# An antibody Fv against a Sulfurovum DUF2249 domain-containing protein

Target (residues unprefixed): MIKIPLDARELEHPIPLQLAIGYLQKMSQEEYLYMLHRKRPVPLIELAKEKGFICLVEKDKQEVWHILISKNQEINLEELMDV

Starting Fv (chains prefixed H: and L:, each numbered sequentially): VH: QVHLVQSGAEVKEPGSSVTVSCKASGGNFRYFRFSWVRQAPGQGLEWMGGIVLIADLATSAQRFQGRVTFTADESTTTVYMDLSSLRSDDTAVYYCARQELNLLDDSPSRFNGDLYSWGQGTLVTVSS VL: EIVMTQSPATLSLSSGERATLSCRASRSVKSGLAWYQQKPGQAPRLLIYDASNLATGFSARFAGSGSGTEFTLTISSLQSEDSAIYYCQQQKLFGPFTFGQGTKVEIK

Predicted complex (target, then binder):
Amino acid sequence: MIKIPLDARELEHPIPLQLAIGYLQKMSQEEYLYMLHRKRPVPLIELAKEKGFICLVEKDKQEVWHILISKNQEINLEELMDV
Amino acid sequence: QVHLVQSGAEVKEPGSSVTVSCKASGGNFRYFRFSWVRQAPGQGLEWMGGIVLIADLATSAQRFQGRVTFTADESTTTVYMDLSSLRSDDTAVYYCARQELNLLDDSPSRFNGDLYSWGQGTLVTVSS
Amino acid sequence: EIVMTQSPATLSLSSGERATLSCRASRSVKSGLAWYQQKPGQAPRLLIYDASNLATGFSARFAGSGSGTEFTLTISSLQSEDSAIYYCQQQKLFGPFTFGQGTKVEIK
């Protein structure tokens, strides 16, 4: 699985949204989005699930949210999580 | 300045179809949710459905499924509502509305209230 | 489907009085609740978003509160320009976004 990293912690709206949506539209079955954010992006997660993506969301000890999104239904996102 | 300008009033026969257009100016067209809301004479507001442009996602209220289609044309910054099999109780003012999305917020309804606007409305009359 | 119920249907008060409008959801919508003001012959205007945030262009006389299933719109000192129909709407992501049936506020 190929990681597409997106650190959104210091980016302002709408830039991280543009990047995240762009990646979801272009990613292959061998790729997954790994996003860092200061907030749990509930609307993005629900949109991704509506579009048939799988998601895993965890908060680390530094209060940073880790969001993994892939279109590949057969992978284990927990094995790809760095938290 | 953000404006939504809708197409003009229409008079239609029962069983026909109508297309209402909504041209958006100002802002980034792709990053809005567009909704369609209708209001029959003397009645309340009824949400019909809408489109989330960046996600290429269209949804409709269950009562309109099979009769309504929502589309967009990015080159003209215009959204459309097509309603088919018209009947007399479809007589209403049809509004488009738009709101900027912040999909990275931690609230399911979070949006920028300053970027929420309505078109002027389009009267569609279905003759009996 | 989430049913939104407003009360009262009509609220008739004197200028300067406090108006209290209620909106009840059949299921929890958390804070995903908006209020709209509509005057005759006009499109609705967003008044309150996310249950309690006042939209630009409205007086601080308007306040929204509540969460879950019970929501309130308060007008602290009713003015003649506040005579309108007020609608609540639940705004759960991607719909449906059902409206309440409206509360008409009028000045005696």
């Amino acid at each position: 699985m190929i990681k597409i990293p997106l650190d959104a912690r210091e980016l302002e709206h709408p830039i991280p949204l543009q990047l995240a949506i762009g990646y979801l539209q272009k990613m292959s079955q061998e790729e997954y989005l790994y996003m860092l954010h200061r907030k749990r992006p509930v609307p993005l997660i629900e949109l991704a699930k509506e579009k048939g993506f799988i998601c895993l969301v965890e908060k680390d000890k530094q209060e940073v949210w880790h969001i993994l999104i892939s279109k590949n239904q057969e992978i284990n996102l927990e094995e790809l999580m760095d938290v | 300045q953000v404006h939504l300008v809708q197409s003009g009033a229409e008079v239609k026969e029962p069983g026909s179809s109508v297309t209402v257009s909504c041209k958006a100016s100002g802002g980034n067209f792709r990053y809005f949710r567009f909704s369609w809301v209708r209001q029959a004479p003397g009645q309340g507001l009824e949400w019909m459905g809408g489109i989330v442009l960046i996600a290429d996602l269209a949804t409709s209220a269950q009562r309109f499924q099979g009769r309504v289609t929502f589309t967009a044309d990015e080159s003209t910054t215009t959204v459309y509502m097509d309603l088919s099999s018209l009947r007399s109780d479809d007589t209403a003012v049809y509004y488009c509305a738009r709101q900027e999305l912040n999909l990275l917020d931690d609230s399911p309804s979070r949006f920028n209230g300053d970027l929420y606007s309505w078109g002027q409305g389009t009267l569609v009359t279905v003759s009996s | 489907e989430i049913v939104m119920t407003q009360s009262p249907a009509t609220l008739s008060l004197s200028s300067g009085e406090r108006a209290t409008l209620s909106c009840r959801a059949s299921r929890s919508v958390k804070s995903g609740l908006a209020w709209y003001q509509q005057k005759p012959g006009q499109a609705p205007r967003l008044l309150i978003y996310d249950a309690s945030n006042l939209a630009t262009g409205f007086s601080a006389r308007f306040a929204g509160s509540g969460s879950g299933t019970e929501f309130t719109l308060t007008i602290s000192s009713l003015q003649s320009e506040d005579s309108a129909i007020y609608y609540c709407q639940q705004q759960k992501l991607f719909g449906p976004f059902t409206f309440g049936q409206g509360t008409k506020v009028e000045i005696k």

Every structure and binding outcome here was computed rather than measured.

## The heavy-chain CDR3 and CDR2 loops

Step 1 changed H:Leu104 to Asp and L:Leu93 to Arg. H:Leu104 had nestled among Pro16, Leu17, Met35, His37, Pro41 and Leu44, while L:Leu93 lay against Pro43 and Glu46. The pair was notable because it greatly improved predicted binding, and it became the working design. In a shifted pose, H:Asp104 formed a salt bridge with Arg38 despite the like charge of nearby Glu12, and H:Arg33 paired with Glu50. L:Arg93 made no steady contact. The new charge pairs may have outweighed the lost packing.

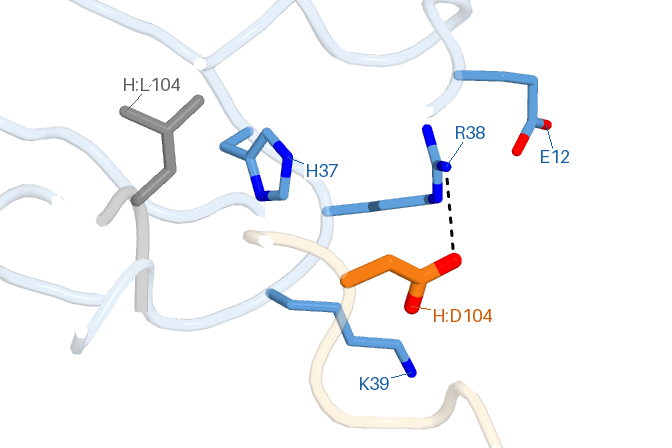
H:Leu104 to Asp near Glu12, His37, Arg38 and Lys39, with the old side chain gray (overlaid on the new pose), the new one orange and target residues blue. Throughout, dashed lines are the polar contacts of just the one model drawn; the text counts only contacts that most of the models share.

Step 2 changed H:Ile54, which packed against Ile21, to Phe, and H:Tyr116, which had no steady contact, to Glu. Relative to the working design, the modelled interaction became much weaker. The ring reached Leu17, Ile21 and Leu47, but position 54's backbone hydrogen bond to Gln25 disappeared, as did the H:Arg33 salt bridge. Those polar losses may have mattered.

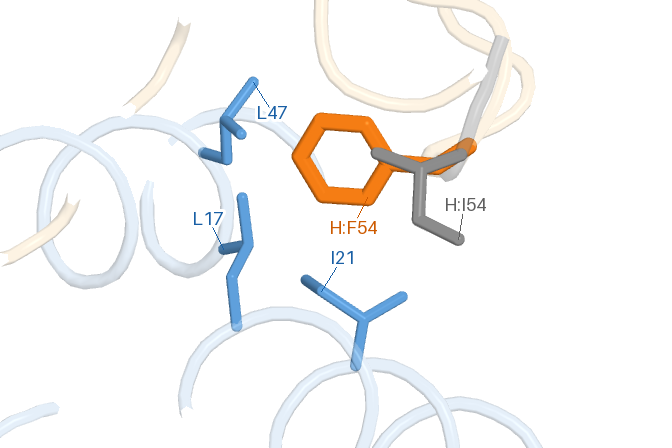
H:Ile54 to Phe beside Leu17, Ile21 and Leu47.

Step 3 changed H:Leu103 to Gly, H:Asp104 to Arg and H:Asp105 to Glu. The leucine had covered Pro16, Leu17, Pro41, Pro43 and Leu44; the aspartates had bridged to Arg38 and grazed Lys39 and Arg40, respectively. Next to the working design, this variant was predicted to bind far worse. No reliable pose emerged, plausibly because it removed a hydrophobic anchor and brought positive charge toward Arg38.

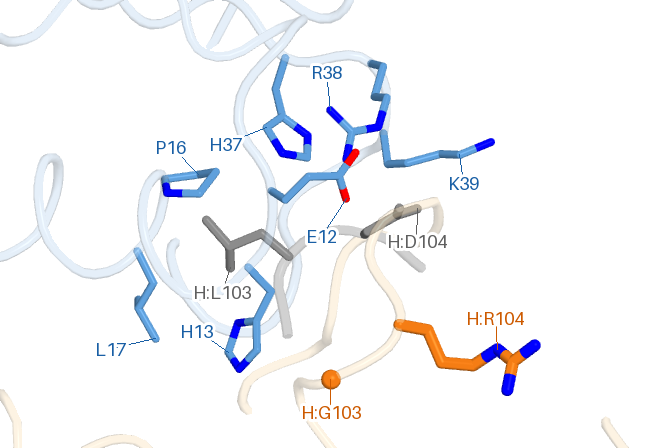
H:Leu103 to Gly and H:Asp104 to Arg, overlaid on the earlier pose near Pro16, Leu17 and Arg38.

Step 4 changed H:Asn102, which rested on His13, to Ser, and H:Leu103, on its hydrophobic patch, to Tyr. When these substitutions were made, predicted binding fell steeply. The model could not place the antibody with confidence; a long, polar-tipped ring may have fitted the patch poorly.

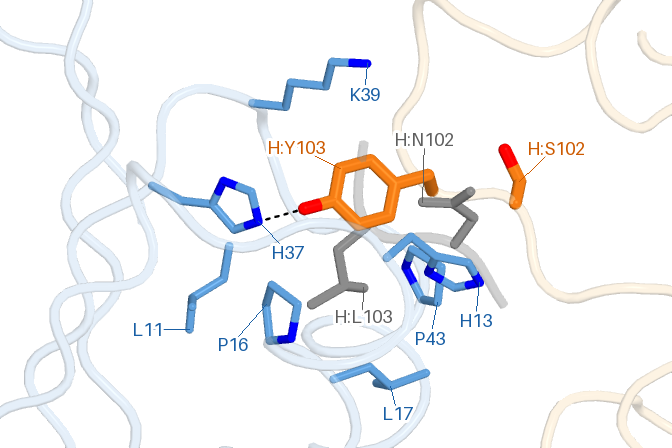
H:Leu103 to Tyr and H:Asn102 to Ser near His13, Leu17 and Pro43.

Step 5 changed H:Ile54, against Ile21, to Leu, and H:Asp56, which brushed Lys51, to Phe. This pair was instructive because it severely impaired predicted binding. With no dependable pose, the cause stayed uncertain, although an acid should suit a neighbouring lysine better.

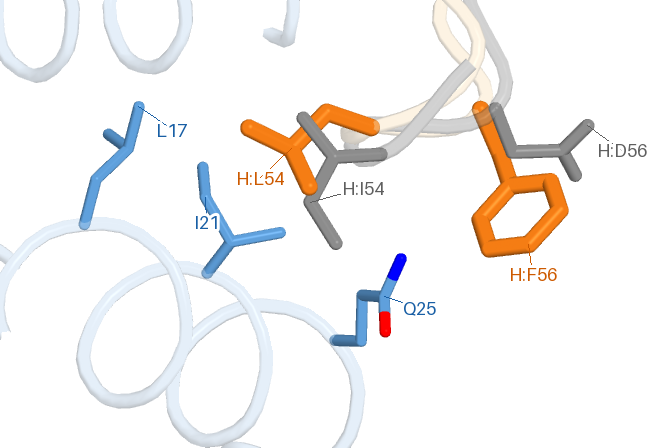
H:Ile54 to Leu and H:Asp56 to Phe near Leu17, Ile21 and Gln25.

## The rim of the site and the CDR3 bases

Step 6 changed H:Asn28 to Phe, H:Leu101 to Trp and L:Phe94 to Lys. The first had grazed Pro14, the second touched Pro43, and the third lay along Glu46, Lys49 and Glu50. The computed interaction was much weaker than the working design's. The pose became uncertain, perhaps through crowding at Pro43 or loss of the ring's flat packing surface.

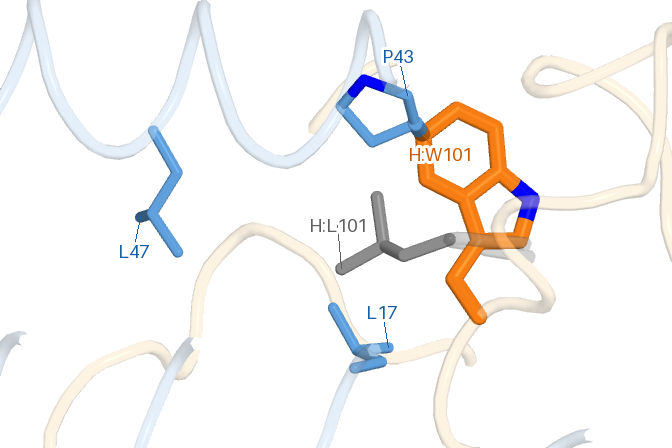
H:Leu101 to Trp beside Leu17, Pro43 and Leu47.

Step 7 changed H:Leu115 to Asn and L:Phe97 to Met; neither original residue steadily touched the target. This variant was predicted to bind better and replaced the working design. Both new side chains also stayed clear of the target, while L:Arg93 settled against Pro43. An indirect effect on loop position was possible, but the contacts did not establish one.

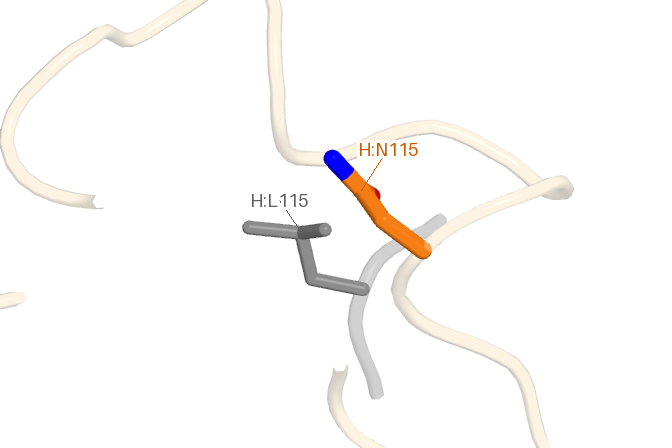
H:Leu115 to Asn, with no target residue close enough to draw.

Step 8 changed H:Tyr31, against Pro14 and Gln18, to Phe, and L:Arg93, now against Pro43 and Glu46, to Leu. With these substitutions, predicted binding went down. The pose moved, H:Phe31 kept only Pro14, L:Leu93 kept only Pro43, and H:Ile54 left Ile21. Each substitution had removed a polar group, which probably suited Gln18 or Glu46.

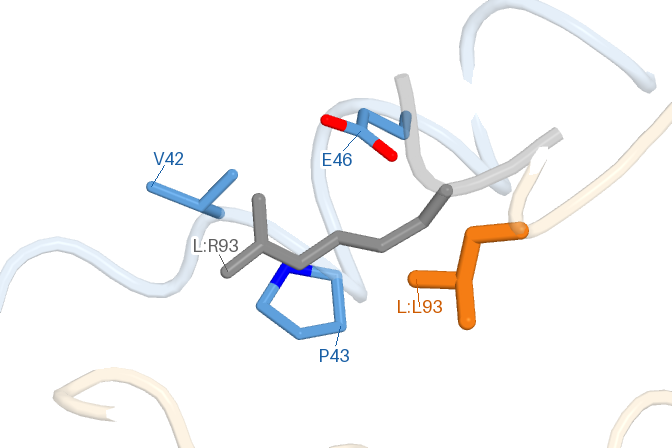
L:Arg93 to Leu beside Val42, Pro43 and Glu46.

## Around the target's Leu17, Pro43 and Leu47

Step 9 changed H:Leu103 to Phe, H:Asp105 to Leu and L:Arg93 to Ala. All three had touched Pro43, with H:Leu103 spanning the wider patch and L:Arg93 reaching Glu46. The combination merited attention because it greatly impaired modelled binding. In a rearranged pose, H:Leu105 took over much of the patch, H:Phe103 retained Leu17, and L:Ala93 scarcely reached Glu46. Refilling the patch apparently did not offset lost contacts at Pro14 and Ile21.

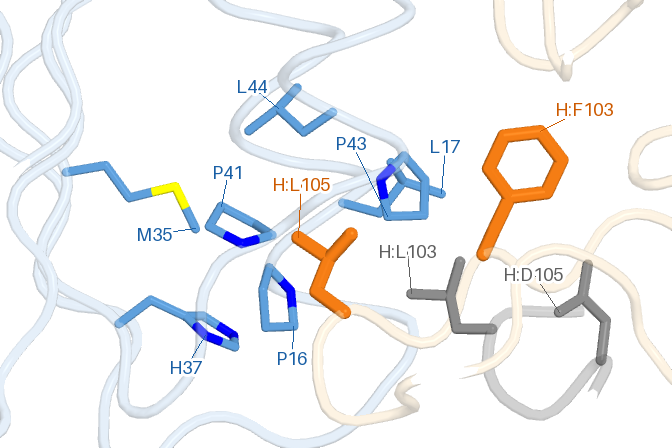
H:Leu103 to Phe and H:Asp105 to Leu near Pro16, Leu17 and Pro43, with the old binder overlaid on the new pose.

Step 10 changed H:Ala55 to Gln and L:Phe94 to Arg. Both had packed on Leu47; the alanine's backbone also bonded to Lys51, and the ring touched Glu46. Relative to the working design, the predicted interaction became far weaker. No trustworthy pose was found, suggesting that long polar side chains were poor partners for Leu47.

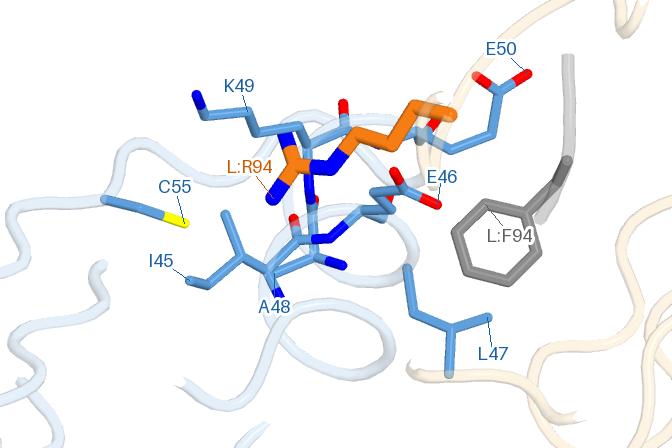
L:Phe94 to Arg, overlaid on the earlier pose beside Glu46, Leu47 and Glu50.

Step 11 changed H:Leu101, against Pro43, to Trp, and H:Leu103, on the hydrophobic patch, to Val. The variant was expected to bind far worse than the working design. H:Trp101 reached Leu17 and Pro43, but H:Val103 touched only His13, and heavy CDR2 lost its hold on Ile21 and Lys51. Valine may have been too short, or tryptophan may have displaced it.

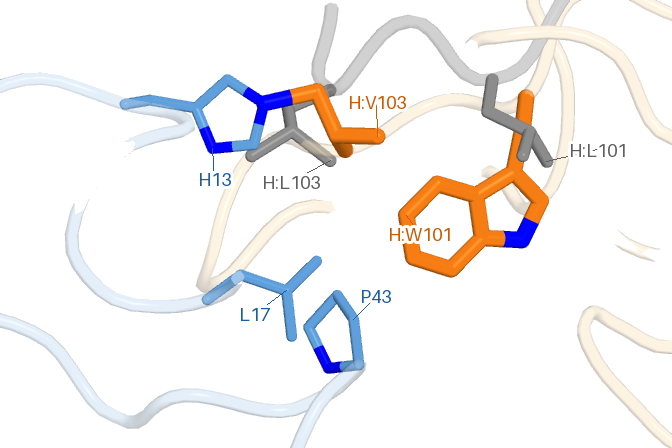
H:Leu103 to Val and H:Leu101 to Trp near His13, Leu17 and Pro43, with the old binder overlaid on the new pose.

Step 12 changed H:Leu101 to Ile, H:Asp104 to Trp and L:Phe94 to Ile. These had contacted Pro43, Arg38, and Glu46 with Leu47, respectively. Once they were replaced, predicted binding dropped sharply. H:Trp104 spread over Glu12, His13, Pro16 and His37, and L:Ile94 added Pro43 and Glu50, but H:Ile101 made only glancing contact. The extra packing apparently could not compensate for that loosening and the lost salt bridge.

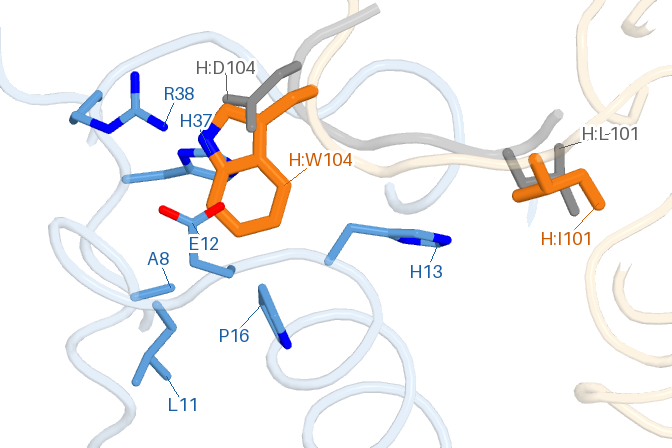
H:Asp104 to Trp and H:Leu101 to Ile near Glu12, His13, His37 and Arg38.

## Heavy CDR2, light CDR3 and their neighbours

Step 13 changed H:Asp56, which skimmed Gln25 and Lys51, to Gly, and L:Arg93, against Pro43 and Glu46, to Leu. The pair was informative because it greatly impaired computed binding. As in step 8, the pose shifted, L:Leu93 missed Glu46 and H:Ile54 left Ile21; H:Ala55 also lost its bond to Lys51. Glycine's flexibility may have loosened CDR2 further.

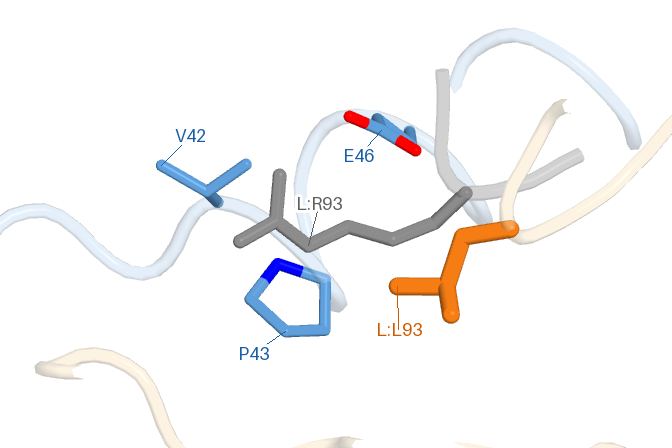
L:Arg93 to Leu near Val42, Pro43 and Glu46.

Step 14 changed L:Arg93, on Pro43 and Glu46, to Gly, and L:Gly95, which grazed Glu50, to Arg. Relative to the working design, the modelled interaction became weaker. L:Gly93 hardly touched Glu46, and L:Arg95 only brushed Glu50. Moving the charge along the loop seemingly sacrificed packing without securing a salt bridge.

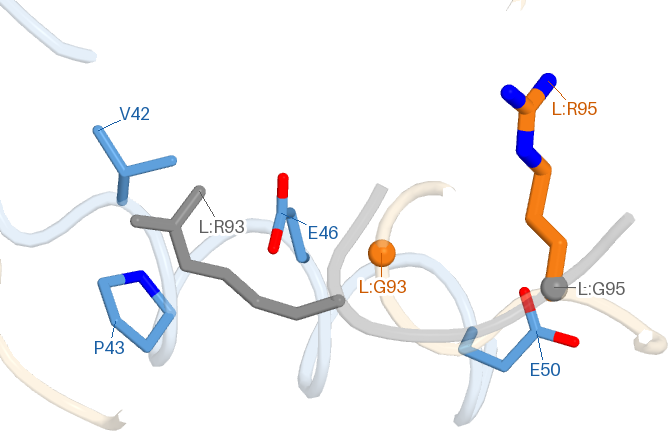
L:Arg93 to Gly and L:Gly95 to Arg near Pro43, Glu46 and Glu50.

Step 15 changed H:Arg30 to Gly, H:Ile54 to Phe and H:Tyr116 to Glu. Only the isoleucine had steadily touched the target, at Ile21. This variant was predicted to bind better and became the working design. H:Phe54 kept Ile21 in a shifted pose. Hydrogen bonds formed from H:Tyr31 to Gln18, H:Asp56 to Lys51 and H:Asp105 to His37, perhaps outweighing the loss of H:Glu100's bond to His13. The substitutions at 54 and 116 had fared badly in step 2, so H:Gly30, the step 7 substitutions, or both probably changed their effect.

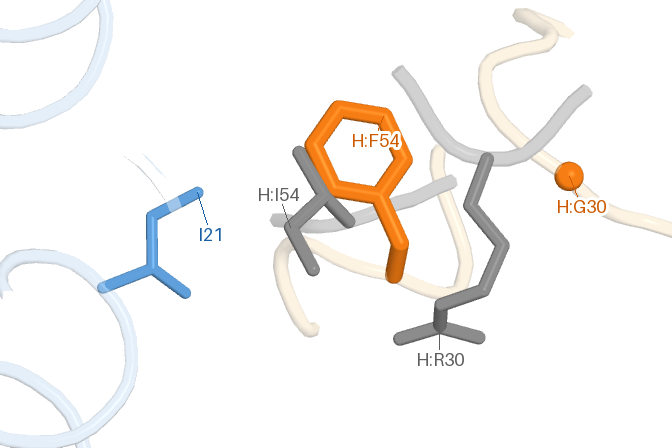
H:Ile54 to Phe and H:Arg30 to Gly, shown with Ile21.

## The whole interface

The best design combined steps 1, 7 and 15 and was predicted to bind far better than the starting Fv: VH: QVHLVQSGAEVKEPGSSVTVSCKASGGNFGYFRFSWVRQAPGQGLEWMGGIVLFADLATSAQRFQGRVTFTADESTTTVYMDLSSLRSDDTAVYYCARQELNLDDDSPSRFNGDNESWGQGTLVTVSS VL: EIVMTQSPATLSLSSGERATLSCRASRSVKSGLAWYQQKPGQAPRLLIYDASNLATGFSARFAGSGSGTEFTLTISSLQSEDSAIYYCQQQKRFGPMTFGQGTKVEIK

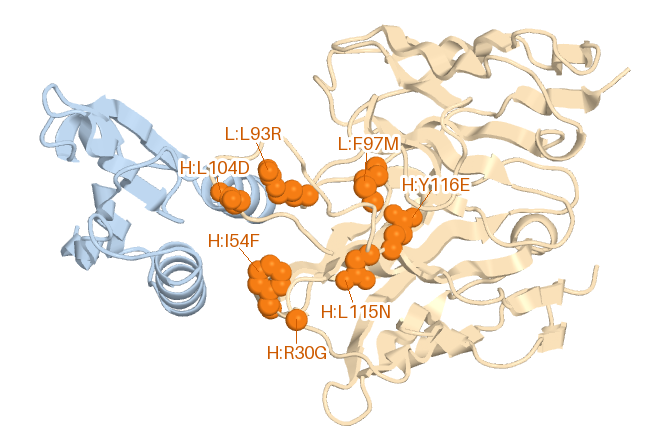
The final complex, with the target pale blue, the binder pale orange and side chains that differ from the start as orange spheres.

The predictions favored hydrophobic contacts bordered by polar partners, although no substitution was tested alone. H:Leu103 lay against Leu17, H:Phe54 against Ile21, the small H:Ala55 against Leu47, and L:Phe94 across Pro43, Glu46, Leu47 and Glu50. Around them, H:Tyr31 bonded to Gln18, CDR2 made backbone hydrogen bonds to Lys51, and L:Arg93 formed a salt bridge with Glu46.

The target's basic Arg38–Lys39 loop suited an acidic CDR3 tip. H:Asp105 bonded to His37 and H:Asp106 paired with Lys39, although H:Asp104's earlier bridge to Arg38 did not persist in the final model.

The predictions disfavored variants that replaced H:Leu103 or L:Arg93, put tryptophan at position H:101 or positive charge at L:94, or removed the acid at H:56 or H:104. Added packing alone was no guarantee of better modelled binding.